Changing a minibinder against an ASCH domain protein

The starting design is an 81-residue minibinder that lays its strands against an ASCH domain protein from Microbulbifer. All structures and binding outcomes here are computed, not measured.

Target sequence: MLIQYTPTRLLVGDGSDYQIESKLKRYDCNDRPEGKEHKSLSGKTEYTIYRLEEEYSCQTVPLSLTHTELARWREFKRSCAFGEFFTFDAYGTADTPDFPQAVQLKYKSFKEKREKDGRFIFSFTVVQVIA

Starting design: SGFTVIIVAPPSVDNPNAMALRVTDKQGKVALVTVNKKENGEPAILIAGKKKFSDQDVAEIKRIAREIFDEERAEVMRLLQ

Co-folded model of the target and the binder:
Amino acid sequence: MLIQYTPTRLLVGDGSDYQIESKLKRYDCNDRPEGKEHKSLSGKTEYTIYRLEEEYSCQTVPLSLTHTELARWREFKRSCAFGEFFTFDAYGTADTPDFPQAVQLKYKSFKEKREKDGRFIFSFTVVQVIA
Amino acid sequence: SGFTVIIVAPPSVDNPNAMALRVTDKQGKVALVTVNKKENGEPAILIAGKKKFSDQDVAEIKRIAREIFDEERAEVMRLLQ
Repeated sequence: MLIQYTPTRLLVGDGSDYQIESKLKRYDCNDRPEGKEHKSLSGKTEYTIYRLEEEYSCQTVPLSLTHTELARWREFKRSCAFGEFFTFDAYGTADTPDFPQAVQLKYKSFKEKREKDGRFIFSFTVVQVIA
Repeated sequence: SGFTVIIVAPPSVDNPNAMALRVTDKQGKVALVTVNKKENGEPAILIAGKKKFSDQDVAEIKRIAREIFDEERAEVMRLLQ
């Protein structure tokens, strides 16, 4: 899994774009049957298409994180908590892209769990609009 | 410009500070572009897949993305008055 985000709310970054690469234990699709129609407001001949929205419930494997890596995950959460778009590639890496998608975090879906051995598990839901 | 641009998610009344685009060049190379407004009010533009593009093409994609974002957001802000 590769996340690429813009740190709109800095915690550790200098305002440069960041990547988080991690393995997922879970990646479950939860289709939404109702789409929304969006119309271009510019008056140009661009079309808003009725789209199916898909939700994916994600959970990482247990992660051994440095202080900086943990701060990156928390920066990602803060930067994307309110509907900011980021790029999500569930099976890809920085070197080997699979299928990157533009997605949003579902509101209040991001959870950080610290296990007894000091490793971290992140759980979150992403929302994708299918074009 | 030779790019095909699809607005995946325009700025909206519920989310006026964010946009997503899909940009495809003549060779079929795809860039996913996200635009999010920073706290300082400047739009931050992230291009996923930019390594496949020249610096000139990256700059042009950023210019297009900013133009679309500013135009679409201004219309949404007018409706919010």

Residues belong to the binder unless marked as the target's. Ala9, Ala18, Ala20 and Thr34 gather around target Phe85, while strand 4 lies against target Gln4, Tyr5 and Thr6. The binder's helix meets target Ser40, Leu41 and Ser42. This design is the current lead until a variant outranks it.

Trial 1 makes the changes A18Y/L46Q. Ala18, on strand 2, touches target Phe85, and Leu46, on strand 4, rests against target Gln4, Tyr5 and Asp17. The predicted effect is a large decrease in binding. No reliable pose emerges. Tyrosine may crowd target Phe85, though either change could be responsible.

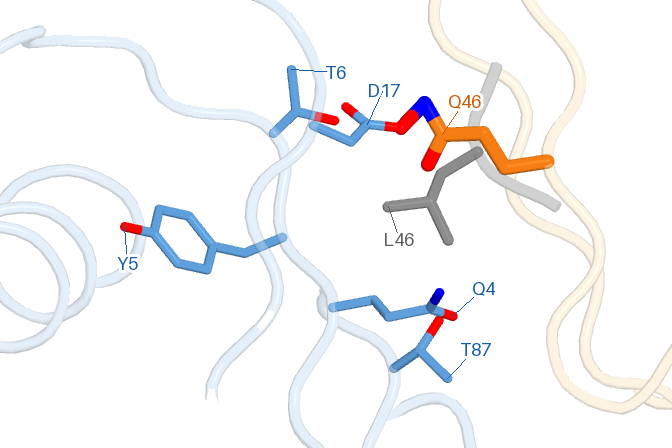
L46Q, with the old side chain gray, the new one orange, and target Gln4, Tyr5 and Asp17 blue. In every panel, a dashed line is a polar contact in that particular model; only those that persist from model to model count as bonds in the text.

Trial 2 is I7V/E72K. Ile7, on strand 1, has no lasting target contact, while Glu72, on the helix, hydrogen-bonds to target Ser40, Leu41 and Ser42. Put simply, this variant is predicted to stick about as before, and the lead stays. Neither new residue engages the target, the pose shifts, and Glu75 and Val76 leave target Leu41. These helix contacts therefore seem dispensable.

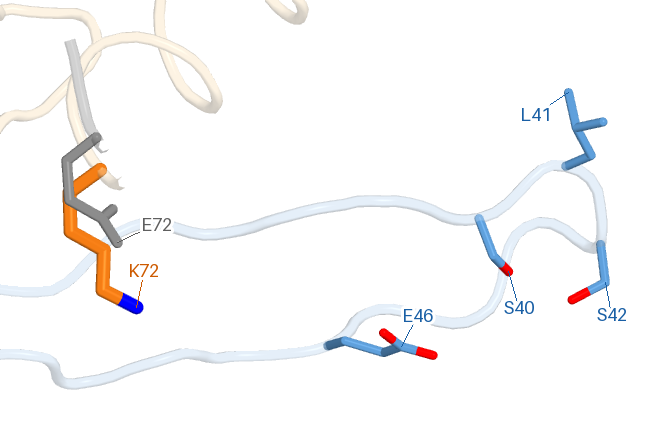
E72K with target Ser40, Leu41 and Ser42.

Trial 3 tests V8L/K38R. Val8, on strand 1, hydrogen-bonds through its backbone to target Arg51, and Lys38, on strand 3, grazes target Gly15. Introducing the pair raises predicted binding, making this the current lead. In a shifted pose, Leu8 brushes target Ala102, Val129 and Ala131, and the helix loses contacts. Arg38 lies against target Thr8 and hydrogen-bonds to its backbone. Arginine's broad donor group may suit that loop, though its effect is not isolated.

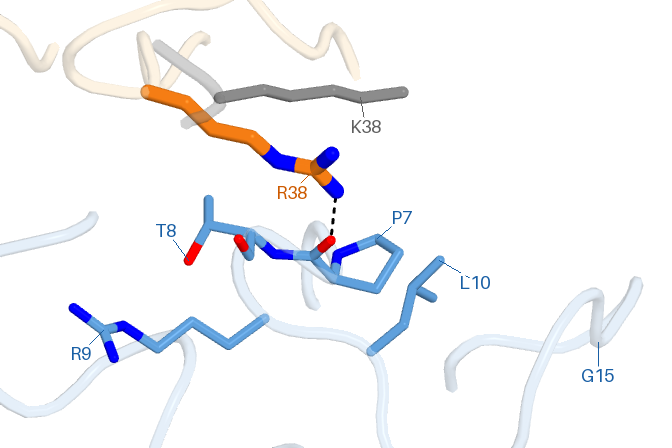
K38R with target Pro7, Thr8 and Gly15.

Trial 4, I6E/K37L, changes residues on strands 1 and 3 that have no stable target contact. This variant is predicted to bind far better and becomes the current lead. Glu6 only grazes target Ala131, as Leu37 does target Thr8. Glu39 now leans on target Arg9, while Arg38 loses its bond to target Thr8. These small differences do not explain so large a gain.

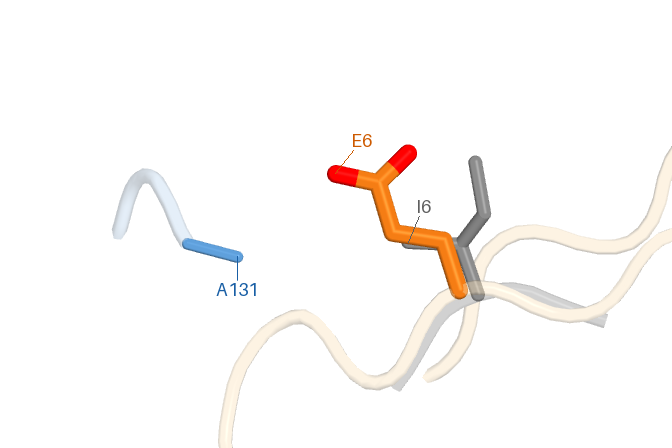
I6E with target Ala131.

Trial 5 is E39L/L46T. Glu39, in a loop, forms a salt bridge with target Arg9 and a backbone hydrogen bond with target Thr8; Leu46 covers target Gln4, Tyr5 and Asp17. The computed result is a decrease in binding. Leu39 still touches target Arg9 but cannot pair with its charge. Thr46 hydrogen-bonds to target Thr6, keeping only target Gln4 among the old partners. Either loss could matter.

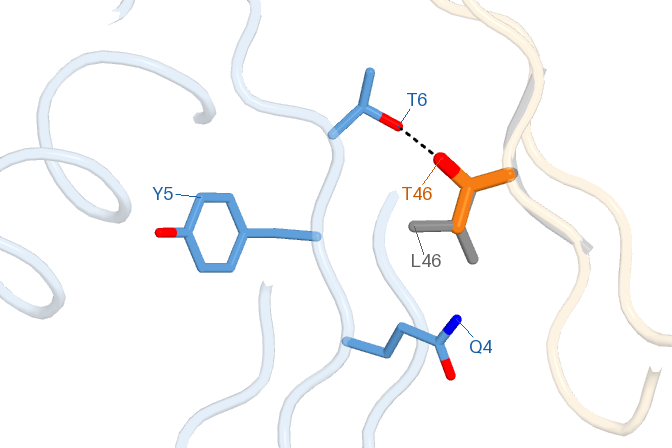
L46T with target Gln4, Tyr5 and Thr6, the old binder overlaid on the new pose.

Trial 6, L37I/E39R, changes the leucine grazing target Thr8 and the glutamate paired with target Arg9. The binder is expected to stick less tightly. The pose shifts, Ile37 keeps the light touch, and Arg39 sits close to target Arg9, suggesting repulsion between like charges.

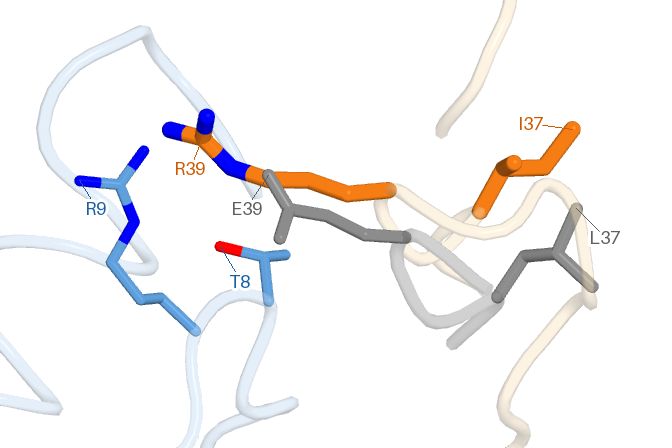
L37I/E39R with target Thr8 and Arg9.

Trial 7 tests A9Q/A44K. Ala9, on strand 1, meets target Phe85, and Ala44, on strand 4, meets target Thr6. Introducing both sharply lowers predicted binding. The binder cannot be placed with confidence, perhaps because longer side chains hold its sheet away from the target.

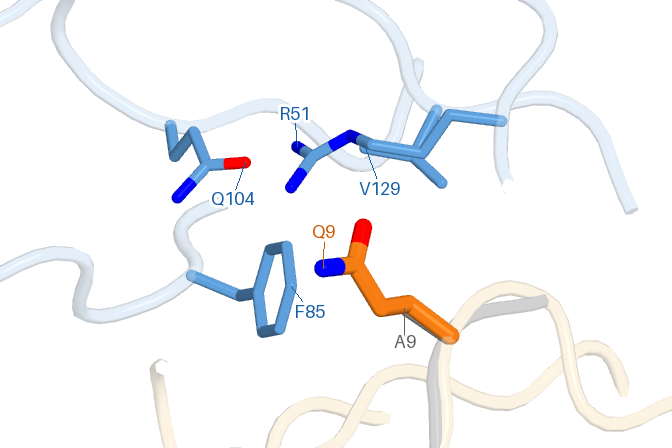
A9Q overlaid on the earlier pose, with target Arg51, Phe85 and Gln104.

Trial 8 is D14W/N36H. Asp14, in a loop, has no regular target partner. Asn36, on strand 3, touches target Glu84 and hydrogen-bonds to the backbone of target Phe85. This variant is modelled to bind far worse. It adopts a different pose, with His36 against target Thr6 and Leu11, and Trp14 skimming target Phe82 and Glu84. The asparagine's bond may have helped position the sheet.

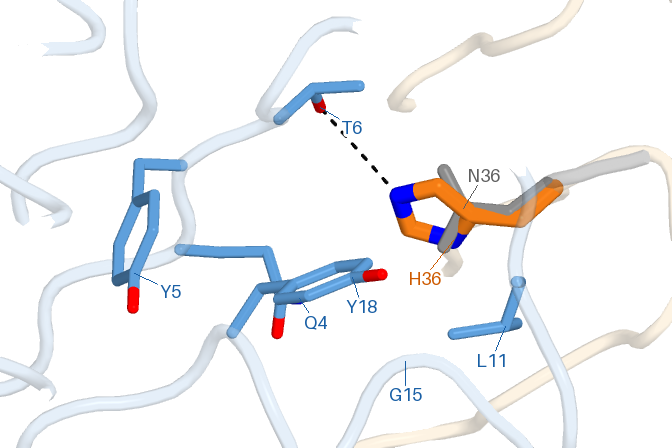
N36H with target Thr6 and Leu11, the old binder overlaid on the new pose.

Trial 9, K26D/L46T, changes a loop lysine without steady target contact and the leucine over target Gln4, Tyr5 and Asp17. The predicted effect is a decrease in binding. Asp26 stays unengaged, while Thr46 bonds to target Thr6 but loses target Tyr5. Together with trial 5, this suggests that the shorter threonine covers the patch less well.

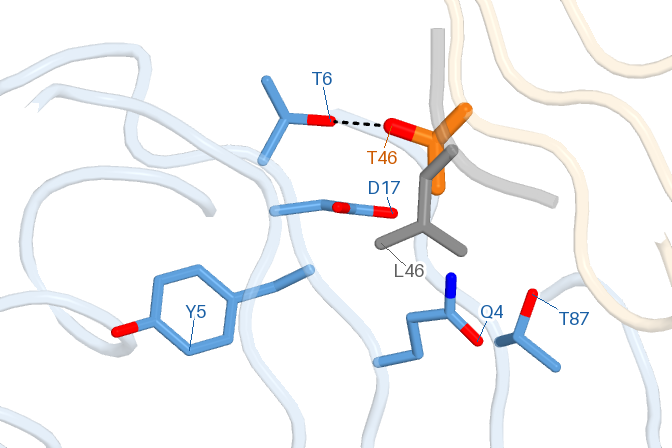
L46T with target Gln4, Tyr5, Thr6 and Asp17.

Trial 10 tests L32Y/E39R. Leu32, on strand 3, rests on target Pro100 and Gln101, and Glu39 pairs with target Arg9. In short, the binder is predicted to stick far less tightly. No dependable pose is found. The drop exceeds that of trial 6, which shares E39R, so tyrosine's bulk may add a penalty.

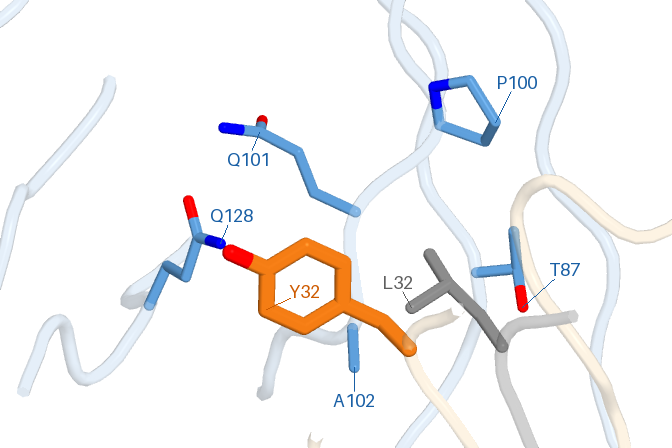
L32Y with target Pro100 and Gln101.

Trial 11, L32W/L46T, replaces the leucine on target Pro100 and Gln101 and the one on target Gln4, Tyr5 and Asp17. Introducing them greatly lowers computed binding. Trp32 loses target Gln101, and Thr46 loses target Asp17 while hydrogen-bonding to target Tyr5 and Thr6. Earlier L46T variants fall less far, again suggesting that a large ring fits poorly at position 32.

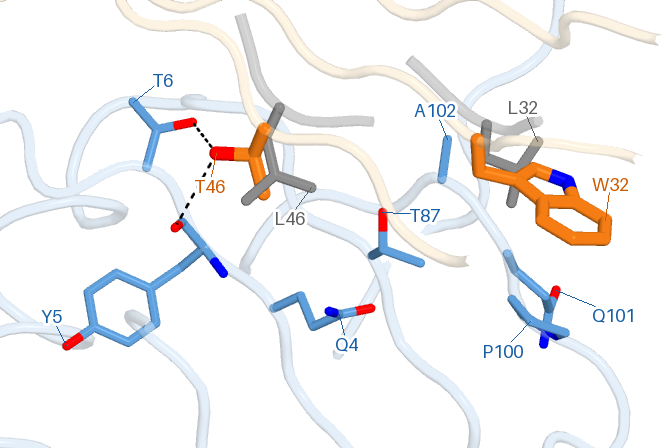
L32W/L46T with target Gln4, Tyr5, Thr6, Pro100 and Gln101.

Trial 12, A18S/A20K, changes both strand 2 alanines that meet target Phe85. This variant is expected to bind far worse. It has no trustworthy pose to inspect, but larger, polar side chains probably make poor neighbors for that hydrophobic ring.

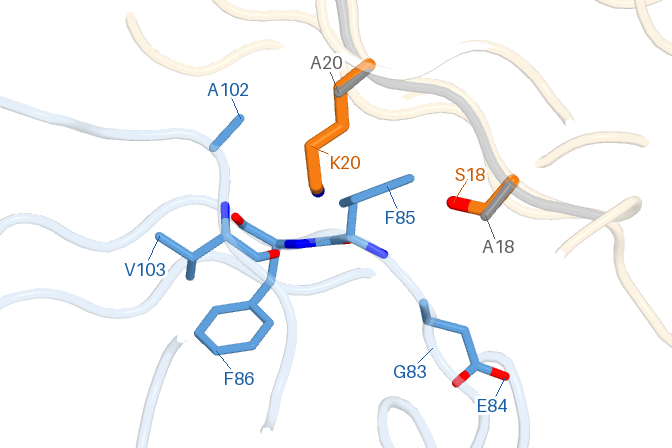
A18S/A20K overlaid on the earlier pose, with target Glu84, Phe85 and Ala102.

Trial 13 is L46H/I47V, on strand 4. Leu46 covers target Gln4, Tyr5 and Asp17, while Ile47 has no persistent target contact. The predicted effect is an increase in binding, and this becomes the current lead. His46 keeps the same partners and Val47 gains none. Lys50 forms a salt bridge with target Asp17, while Glu39 loses its packing against target Arg9. A polar ring may suit this fairly polar patch, although valine could contribute indirectly.

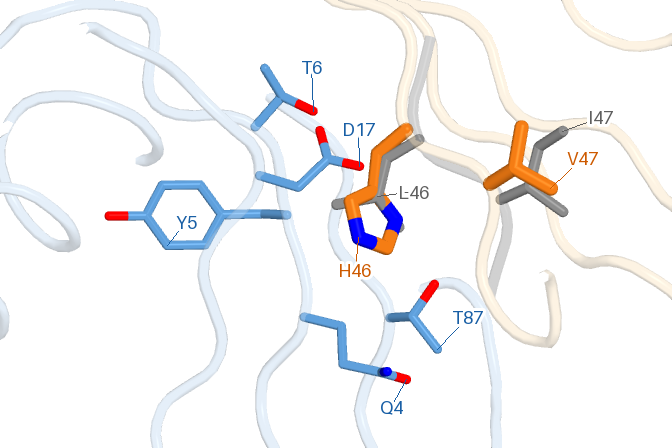
L46H/I47V with target Gln4, Tyr5 and Asp17.

Trial 14, E6I/H46L, restores starting residues where Glu6 grazes target Ala131 and His46 covers target Gln4, Tyr5 and Asp17. Put simply, the binder is predicted to hold less tightly. Ile6 keeps the faint contact, but both Leu46 and Lys50 lose target Asp17. That fits a role for histidine, without separating it from position 6.

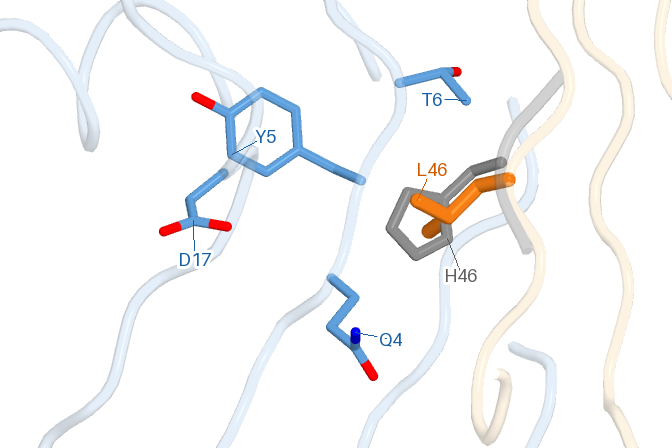
H46L with target Gln4, Tyr5 and Asp17.

Trial 15 tests A20L/H46T. Ala20 meets target Phe85, and His46 lies on target Gln4, Tyr5 and Asp17. Introducing the pair lowers modelled binding steeply. Leu20 touches target Phe85 and Ala102, and Thr46 hydrogen-bonds to target Thr6 and Asp17. However, the pose shifts, taking Leu32 off target Pro100 and Gln101, and Thr34 off target Phe86. The added bulk at position 20 may pry the sheet away.

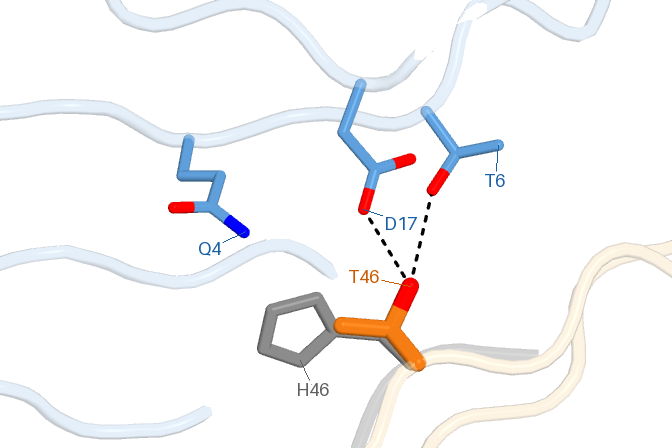
H46T with target Gln4, Thr6 and Asp17, the old binder overlaid on the new pose.

Trial 16, A18L/A44T, changes the alanines against target Phe85 and Thr6, respectively. This variant is predicted to bind far worse. No convincing pose appears. As with the other alanine replacements, lack of room is a plausible cause.

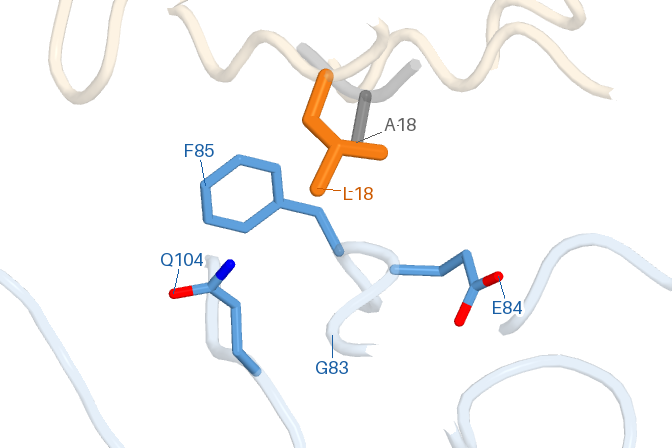
A18L with target Gly83, Glu84 and Phe85.

Trial 17 is N36Y/H46E. Asn36 bonds to the backbone of target Phe85, and His46 touches target Gln4, Tyr5 and Asp17. The computed result is a large decrease in binding. The pose is uncertain, but tyrosine may be unable to reproduce asparagine's bond, and glutamate may repel target Asp17.

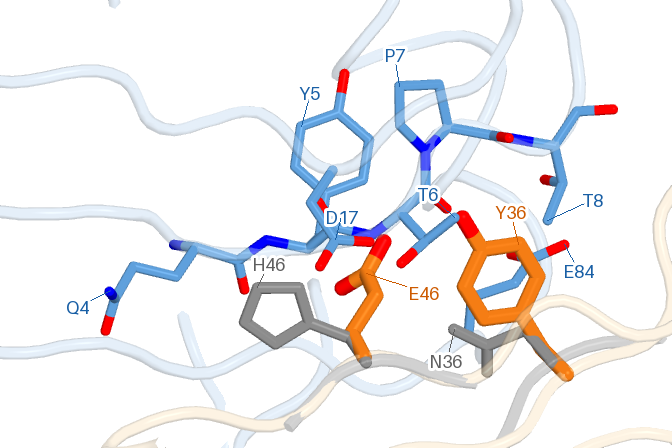
N36Y/H46E overlaid on the earlier pose, with target Gln4, Tyr5, Asp17 and Glu84.

The best design overall comes from trial 13 and carries I6E/V8L/K37L/K38R/L46H/I47V. It is predicted to bind far better than the start, with a confidently modelled interface.

Final design: SGFTVEILAPPSVDNPNAMALRVTDKQGKVALVTVNLRENGEPAIHVAGKKKFSDQDVAEIKRIAREIFDEERAEVMRLLQ

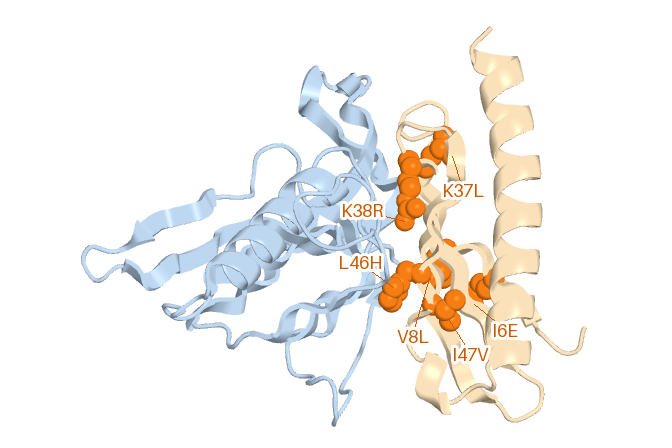
The final complex, with the target pale blue, the binder pale orange, and side chains that differ from the start as orange spheres.

Against this target, the predictions favor a close-fitting sheet, with little apparent need for the helix contacts. They favor small alanines at 9, 18 and 20 around target Phe85, supported by Thr34, and another at 44 against target Thr6. Leucine suits position 32 beside target Pro100 and Gln101, and asparagine suits 36, where it bonds to the target backbone.

Around that core, they favor polar partners: Arg38 bonding to the backbone of target Pro7 and Gly15, Glu39 pairing with target Arg9, and His46 and Lys50 meeting target Asp17. Glu6 and Leu37 are favored together, for unclear reasons. Because changes come in pairs, individual preferences remain inferences, but the predictions argue against enlarging those alanines, placing aromatic rings at 32 or 36, removing the negative charge at 39, or using threonine or glutamate at 46.